# Fitting a helical minibinder to an ERCC4 domain-containing protein

This site poses a problem of mixed chemistry. Its helices and strands present aromatic and aliphatic side chains alongside polar and charged ones. A binder must cover the greasy surface without crowding it, and without stranding polar groups away from both water and a hydrogen-bond partner.

The target is an ERCC4 domain-containing protein from Candidatus Bathyarchaeota, possibly just one domain of it, and the binder is a 77-residue helical miniprotein. All structures and binding outcomes here are predictions from modeled interfaces, not measurements.

Target sequence: MEGSGTLTVIADYREKDSGVPETLKSLGVKVSYGNLTVGDYIVSEMHAVERKTVGDFVSSLYSGRLFDQASRLMEAYSEPILIVEGDLQEALTTVENPRALWGALVSLCLKFGGKFHVFFTGDESQTAELIYVLARQVSTRPKYLGPVVRQRKKFGSRGEAQLAVVCGLPGIGPKLAERLLKTFKTVRRIFQASARELTLVEGLSPRKAEAIARLLDSPYKGRAGTITRQGLLEELGEEEV

Starting binder: MSEEEKREIQMLKELNKAFKKYGKNYTNLLKAYREVVDSDDDLSEEEKRRRKRQIKEEIFQNMRDFGKDAEKILKKY

Backbone model:
Amino acid sequence: MEGSGTLTVIADYREKDSGVPETLKSLGVKVSYGNLTVGDYIVSEMHAVERKTVGDFVSSLYSGRLFDQASRLMEAYSEPILIVEGDLQEALTTVENPRALWGALVSLCLKFGGKFHVFFTGDESQTAELIYVLARQVSTRPKYLGPVVRQRKKFGSRGEAQLAVVCGLPGIGPKLAERLLKTFKTVRRIFQASARELTLVEGLSPRKAEAIARLLDSPYKGRAGTITRQGLLEELGEEEV
Amino acid sequence: MSEEEKREIQMLKELNKAFKKYGKNYTNLLKAYREVVDSDDDLSEEEKRRRKRQIKEEIFQNMRDFGKDAEKILKKY
Repeated sequence: MEGSGTLTVIADYREKDSGVPETLKSLGVKVSYGNLTVGDYIVSEMHAVERKTVGDFVSSLYSGRLFDQASRLMEAYSEPILIVEGDLQEALTTVENPRALWGALVSLCLKFGGKFHVFFTGDESQTAELIYVLARQVSTRPKYLGPVVRQRKKFGSRGEAQLAVVCGLPGIGPKLAERLLKTFKTVRRIFQASARELTLVEGLSPRKAEAIARLLDSPYKGRAGTITRQGLLEELGEEEV
Repeated sequence: MSEEEKREIQMLKELNKAFKKYGKNYTNLLKAYREVVDSDDDLSEEEKRRRKRQIKEEIFQNMRDFGKDAEKILKKY
């Protein structure tokens, strides 16, 4: 339930002297501090934020660390985010090679199959606002938290492919899909399970289990024109996305 | 000034223009998100969540569009 919990962010201790954590708190975000091996903020299981001033970005480019740092973020998180904070236009008038700066930014935007995201902010206030938008509320029930299994290449691994298939079921996000696979062992057994058997898995309500069973048992009738949005929502067994 | 220098100046002008456009779109989307959060109670919590999700998708799409446009500019020059 994305609208029912407190927005939560984990900030690295090195960020405590910036204005970003305090601005997040004023927006109603719960901020916890930790020693992060990679990234400056963790905003969900899927997303972590690396915050770089324009100056730090330029320094990382010239030191040769920029793409290594991006690769480390991609190893730790499904869709990491780089925020480049500051006056990029001013930096472009003062750097020796503005084409290289643009080239690096564009390369990062396109690298990693579109899973590495780059954003530009003018200052700490705008950075905090973006992190606030990215933050996810912690739910007491598993939902679509974390990995972008639907967006992963089918060529990654068998386990990733199995997760992608199970995530196609109504109301099933990546965490719940993994629980289902650990419980039933195979995709086939999940699809053969009764609604009752499905409810044995933590986080799978009887409503979701019935929606799954109805989807799997109903005859295919083509993509006939109109179904009601209410009927679709009831079949999916979800109150929110 | 050489033709190569003229081309690079034009490239940087186009990149800056694209950056300002997508930066303005980005700022407007953040403002729209705040307006949904701060709206009074005439919207249901479900509708607020739907609008917030839609705006998030537009924020990511705006930056993908910038990346694609900027790549085209770099390749053109």

Each mutant is built on and compared with the parent, meaning the best design so far. Replacements are always in the binder.

## 1. K20->I and A70->Y

The K20->I, A70->Y mutant should bind far less tightly than the parent. In the parent, K20 on helix 1 rests against target Q89, while A70 on helix 2 just grazes target V106. Isoleucine removes a charge beside a polar residue, and tyrosine adds a ring where there may be little room. The mutant has no reliable placement on the target, so its contacts cannot say which replacement matters.

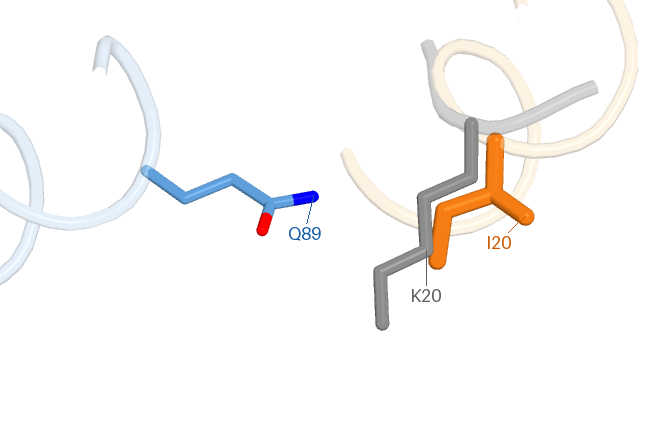
K20->I near target Q89, with the mutant laid onto the parent's pose; in close-ups the old side chain is gray, the new one orange and target residues blue. Here and below, any dashes link polar atoms that lie close in one sampled model; only those that persist from model to model count as bonds in the text.

## 2. E71->F and L74->I

For E71->F with L74->I, the predicted effect on binding is strongly unfavorable. Both sit on helix 2. E71 lies against target V106 and L110, while L74 covers target W102 and V106 and makes a backbone hydrogen bond to target R99. No trustworthy pose emerges. The ring may be too bulky, or isoleucine, which branches close to the backbone, may fit worse than leucine.

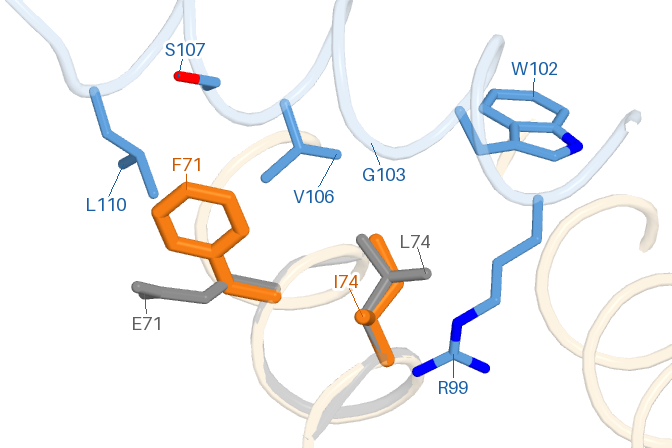
L74->I and E71->F on the parent's pose, near target R99, W102, V106 and L110.

## 3. F60->L and F66->L

If F60->L and F66->L are introduced, binding is expected to weaken sharply. On helix 2, F60 nestles against target H117, F119 and L134, and F66 meets target W102. Leucine stays hydrophobic but gives up a broad, flat face. Lost aromatic packing is a plausible cause, though the mutant's placement is too uncertain to show it.

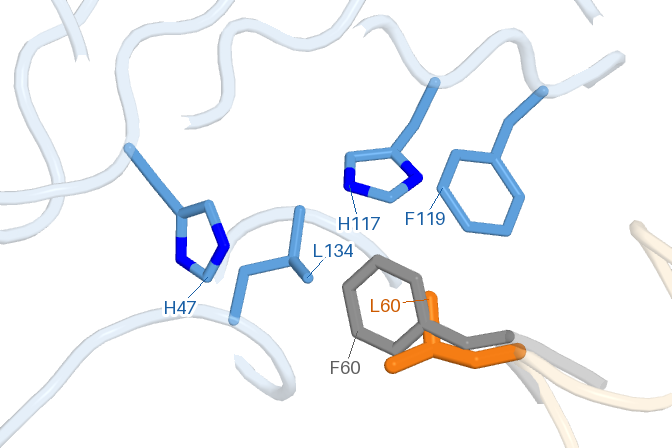
F60->L on the parent's pose, beside target H47, H117, F119 and L134.

## 4. R53->F and E71->L

All told, the R53->F, E71->L mutant is predicted to bind no differently, and the parent stays. Position 53 on helix 2 makes no lasting target contact with either side chain. L71 meets target V106 and L110 just as glutamate did. Glutamate has a short hydrocarbon stem, which may already supply the packing available here.

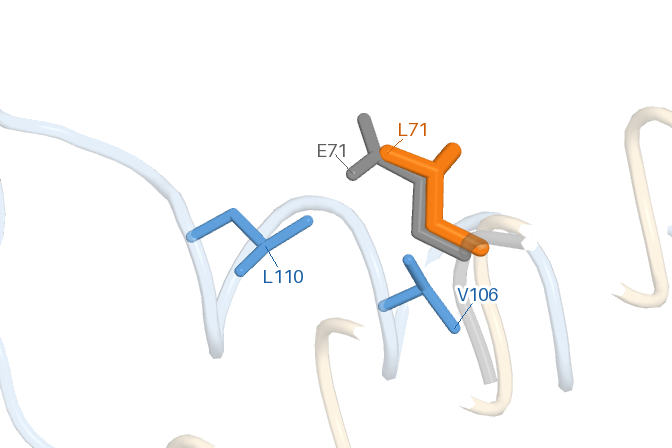
E71->L beside target V106 and L110.

## 5. R49->S and F66->Y

Flag on R49->S with F66->Y: a large predicted affinity loss. R49 on helix 2 only brushes target E2, whereas F66 lies against target W102. Serine removes a positive charge, and tyrosine adds a hydroxyl that could be costly to bury. The model cannot seat this mutant with confidence. As in mutant 3, suspicion falls on position 66, but neither mutant isolates it.

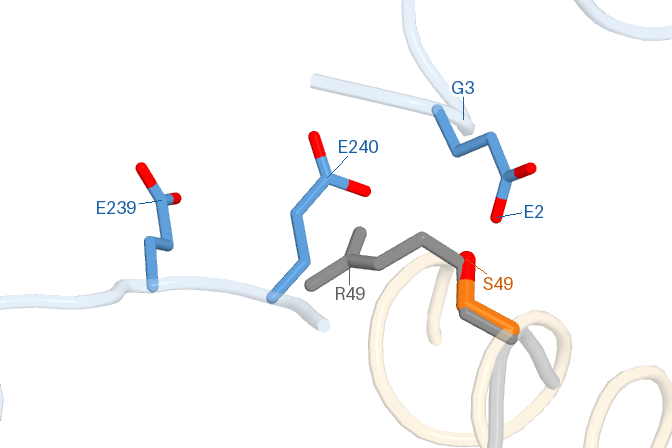
R49->S on the parent's pose, near target E2, G3, E239 and E240.

## 6. N16->K and M63->N

For N16->K with M63->N, the computed call is no real difference, so neither is kept. On helix 1, a glancing contact between N16 and target Q89 becomes a backbone hydrogen bond with K16. On helix 2, M63 lay against target F120; N63 instead meets target F119 and hydrogen-bonds to the backbone of target V118. Binder F60 also reaches target I81. A strand's backbone can evidently offer a polar partner amid hydrophobic side chains, perhaps offsetting the lost methionine packing.

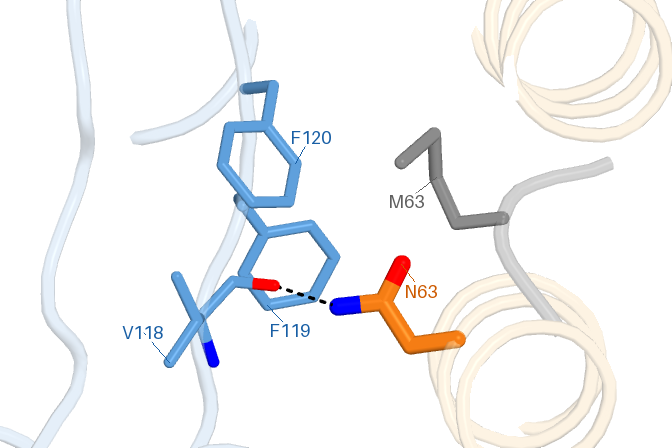
M63->N beside target V118, F119 and F120.

## 7. E46->K and A70->F

The E46->K, A70->F mutant should bind much more weakly than the parent. E46 on helix 2 has no persistent target contact, and A70 lightly touches target V106. No dependable pose results. Both rings tried at position 70 accompany large losses, which suggests a shortage of space, although the charge reversal at 46 could contribute here.

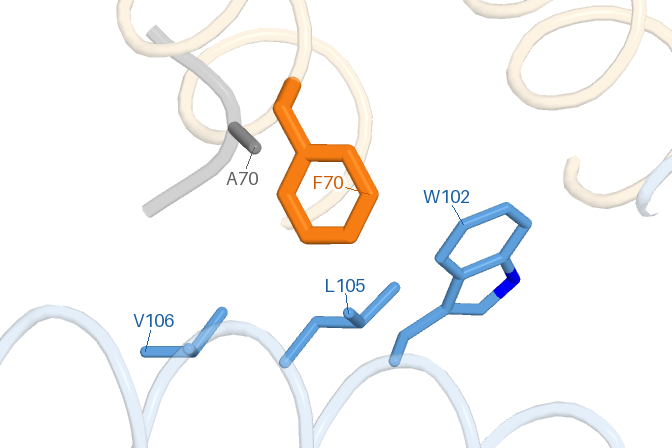
A70->F near target W102, L105 and V106.

## 8. F19->L and Y77->F

For F19->L with Y77->F, the predicted effect is neutral, and the parent is retained. On helix 1, L19 keeps the phenylalanine's contacts with target L88, Q89, W102 and F120. Residue 77, at the binder's tail, skims target R99 with or without its hydroxyl. Leucine apparently covers enough of this patch to stand in for a ring.

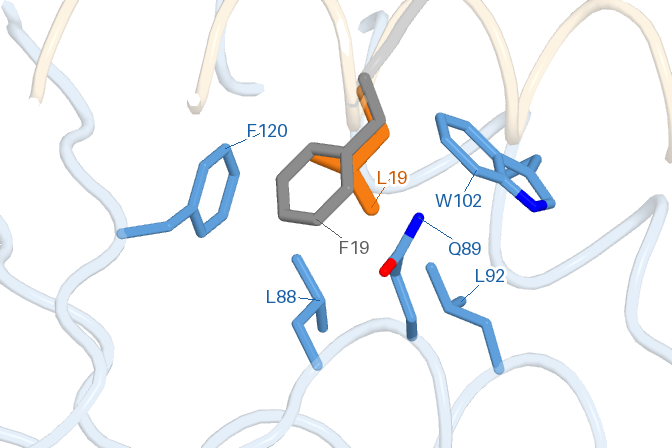
F19->L among target L88, Q89, L92, W102 and F120.

## 9. E8->N and F19->R

If E8->N and F19->R are introduced, binding is expected to stay about the same; neither is carried forward. Position 8 on helix 1 remains at the fringe of target R99. R19 gives up target L88 and F120, but lies along target Q89 and W102 and hydrogen-bonds to Q89. Elsewhere, binder L30 gains target V133 and binder F60 gains target I81, while binder K20 loses target Q89 and binder Y26 loses target T121. Arginine's long stem and polar tip may suit this mixed patch, with gains and losses roughly canceling.

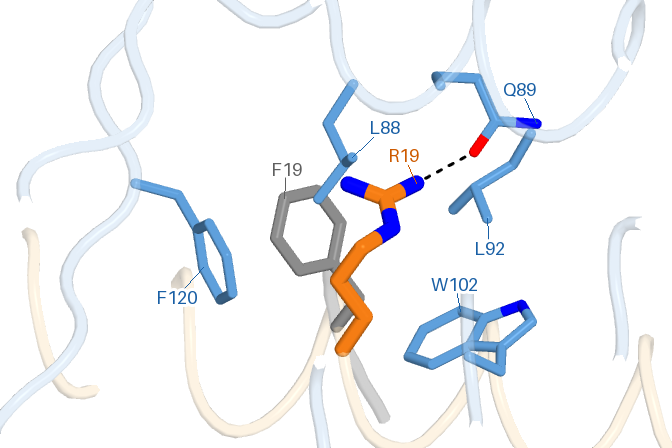
F19->R among target L88, Q89, L92, W102 and F120.

## 10. R49->K and M63->L

All told, the R49->K, M63->L mutant is predicted to bind far more weakly. Both replacements look conservative: lysine keeps the charge near target E2, and leucine keeps a hydrophobe where M63 meets target F120. Yet the binder finds no convincing position. Leucine has neither methionine's flexibility nor asparagine's hydrogen bonding, which might matter. However, both replacements of R49 also accompany large losses, something its faint contact does not explain.

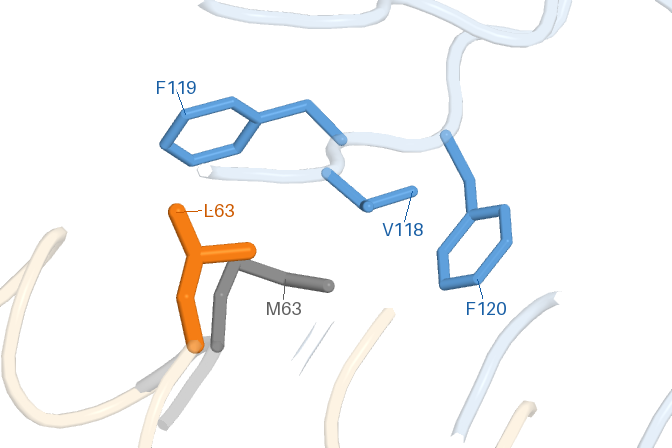
M63->L on the parent's pose, beside target V118, F119 and F120.

## 11. L12->Y and L74->T

Flag on L12->Y with L74->T: a steep drop in predicted affinity. L12 on helix 1 sits against target P98, and L74 against target W102 and V106. The mutant's pose is unresolved. Threonine, like the isoleucine of mutant 2, branches near the backbone and may lack leucine's reach, but tyrosine could equally be crowding the proline.

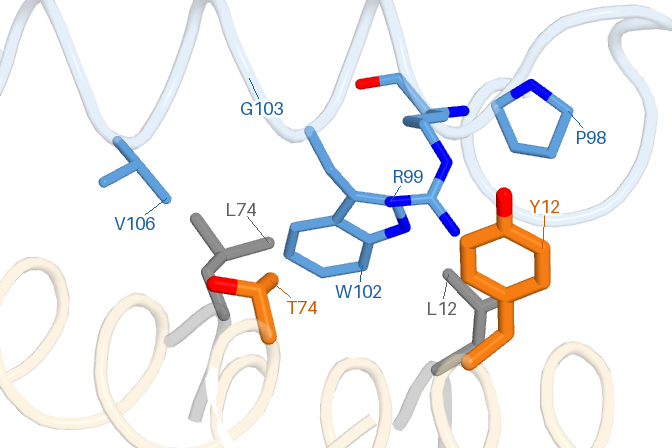
L12->Y and L74->T near target P98, R99, W102, G103 and V106.

## 12. M63->E and G67->F

For M63->E with G67->F, the computed call is better, and this mutant becomes the parent. G67 on helix 2 hardly reached target V106, whereas F67 lies against target L105, V106, C109, V118 and F120. E63 leaves target F120 for H117 and F119, hydrogen-bonding to H117 and to the V118 backbone. Binder F60 adds target I81.

The ring appears to fill a hydrophobic hollow that glycine left empty, while glutamate finds polar partners next door. The two may cooperate, since F67 takes over the contact with target F120, so credit belongs to the pair.

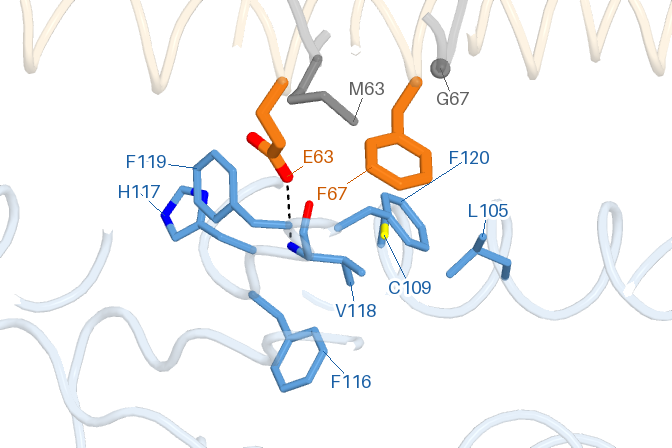
M63->E and G67->F against target L105, C109, H117, V118, F119 and F120.

## 13. N16->D and Y26->L

The N16->D, Y26->L mutant should bind more tightly than the parent, and both replacements are carried forward. In the parent, N16 now hydrogen-bonds to target Q89, and D16 does likewise. Further along helix 1, Y26 lay against target F119, Q126 and L130, whereas L26 only grazes target F120, T121 and Q126. Binder L30 gains target L130, and binder F19 loses target W102. A smaller residue 26 might let the helix settle better, but the contacts do not clearly explain the gain or assign it to either replacement.

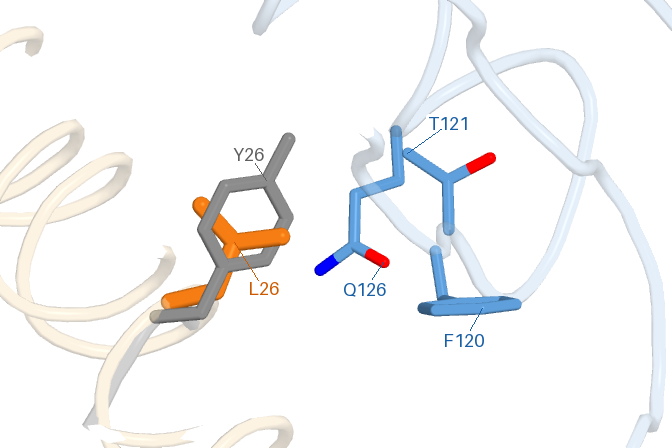
Y26->L near target F120, T121 and Q126, with the old binder laid onto the new pose.

## 14. E8->L and L15->M

For E8->L with L15->M, the predicted effect is neutral, leaving the parent in place. Position 8 trades a slight touch on target P98 for one on target R99. On helix 1, M15 covers target W102 as leucine did, and binder I59 picks up target V133. The tryptophan seems content with either hydrophobic partner.

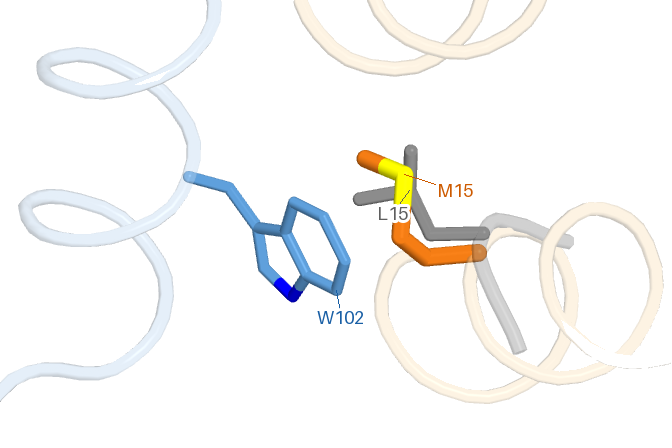
L15->M beside target W102.

## 15. Y22->Q and E71->L

If Y22->Q and E71->L are introduced, binding is expected to change little, and the parent stays. Y22 on helix 1 leans on target F120 and hydrogen-bonds to its backbone; Q22 scarcely reaches it. L71 again keeps target V106 and L110, and binder F19 regains target W102, perhaps in compensation. A hydrogen bond seen in a model is not necessarily indispensable.

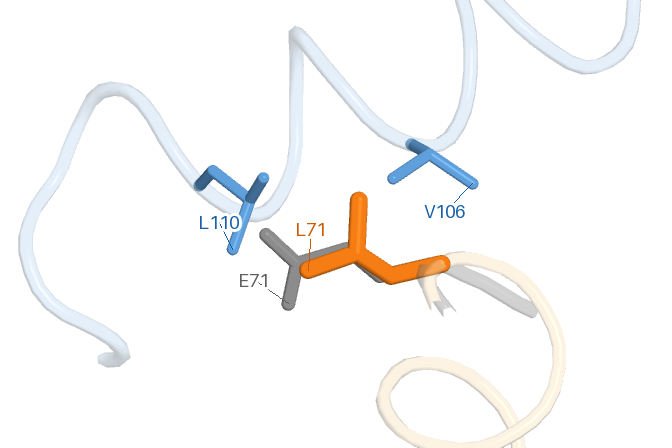
E71->L against target V106 and L110.

## 16. L15->H and Y33->I

All told, the L15->H, Y33->I mutant is predicted to bind much more weakly. H15 loses leucine's contact with target W102 and finds no stable substitute. Y33 on helix 1 lay against target Y132 and V133, but the pose shifts and I33 meets target L232, E235 and L236 instead. Binder F67 also loses target F120. Polar histidine may cover the tryptophan poorly, or isoleucine may be too short to replace tyrosine; either could unseat the helix.

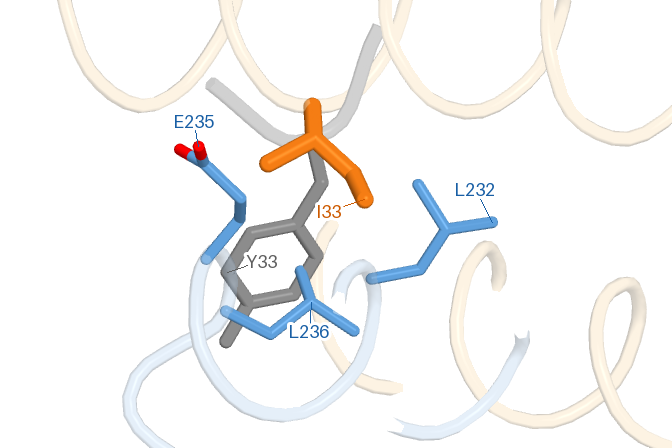
Y33->I near target L232, E235 and L236, with the old binder laid onto the new pose.

## 17. L15->F and L26->H

Flag on L15->F with L26->H: probably no change in predicted affinity, so the parent is kept. F15 maintains the contact with target W102, and H26 reaches target F119 and L130, which leucine did not. Binder F19 regains target W102, binder I59 gains target V133, and binder L74 trades target W102 for G103. As with Y26, fuller contact at position 26 does not translate into a better prediction.

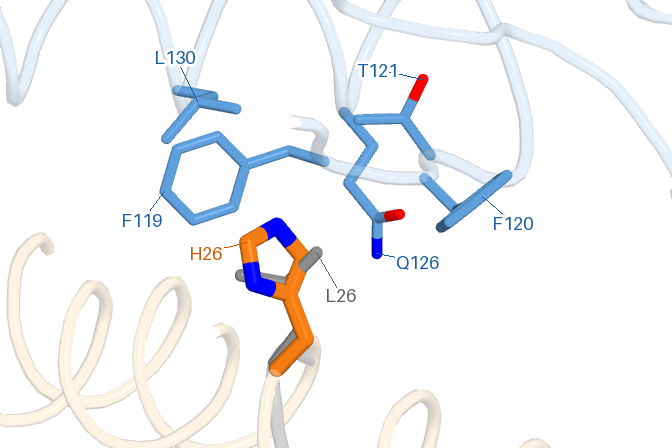
L26->H near target F119, F120, T121, Q126 and L130, with the old binder laid onto the new pose.

## What this target wants

The best design is mutant 13, carrying N16->D, Y26->L, M63->E and G67->F. It is predicted to bind far better than the starting design, with a confidently modeled interface.

Final binder: MSEEEKREIQMLKELDKAFKKYGKNLTNLLKAYREVVDSDDDLSEEEKRRRKRQIKEEIFQNERDFFKDAEKILKKY

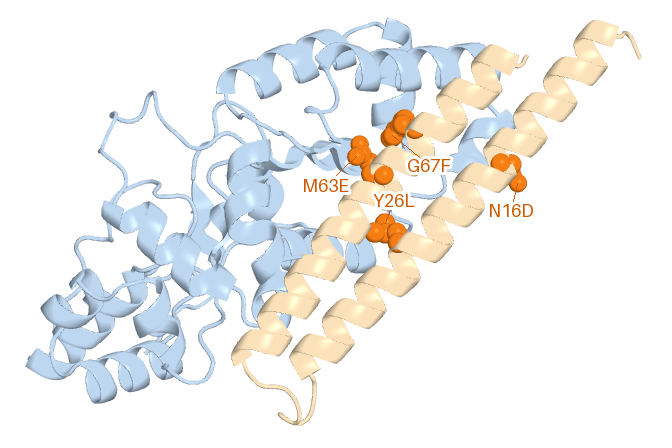
The final complex, with the target pale blue, the binder pale orange and side chains that differ from the start as orange spheres.

On helix 2, the predictions favor F67 against target L105, C109, V118 and F120, paired with E63 hydrogen-bonding to the target V118 backbone. They favor keeping aromatic F60 against target I81, H117, F119 and L134, and keeping F66 and L74 against target W102.

On helix 1, they favor a hydrophobe at 15 (leucine, methionine or phenylalanine) over target W102, Y33 against target Y132 and V133, and the pairing of L26 with D16, which hydrogen-bonds to target Q89. Binder R34 forms a salt bridge with target E129, though its value is untested. Positions 8, 19, 22 and 71 appear more forgiving.

The predictions argue against rings at 70, isoleucine or threonine at 74, leucine at 63, histidine at 15, and replacing Y33, F60 or F66. Changing R49 also looks risky, even though it ends up near the like charge of target R141. Each warning comes from paired replacements, so it marks a suspect rather than a proven cause.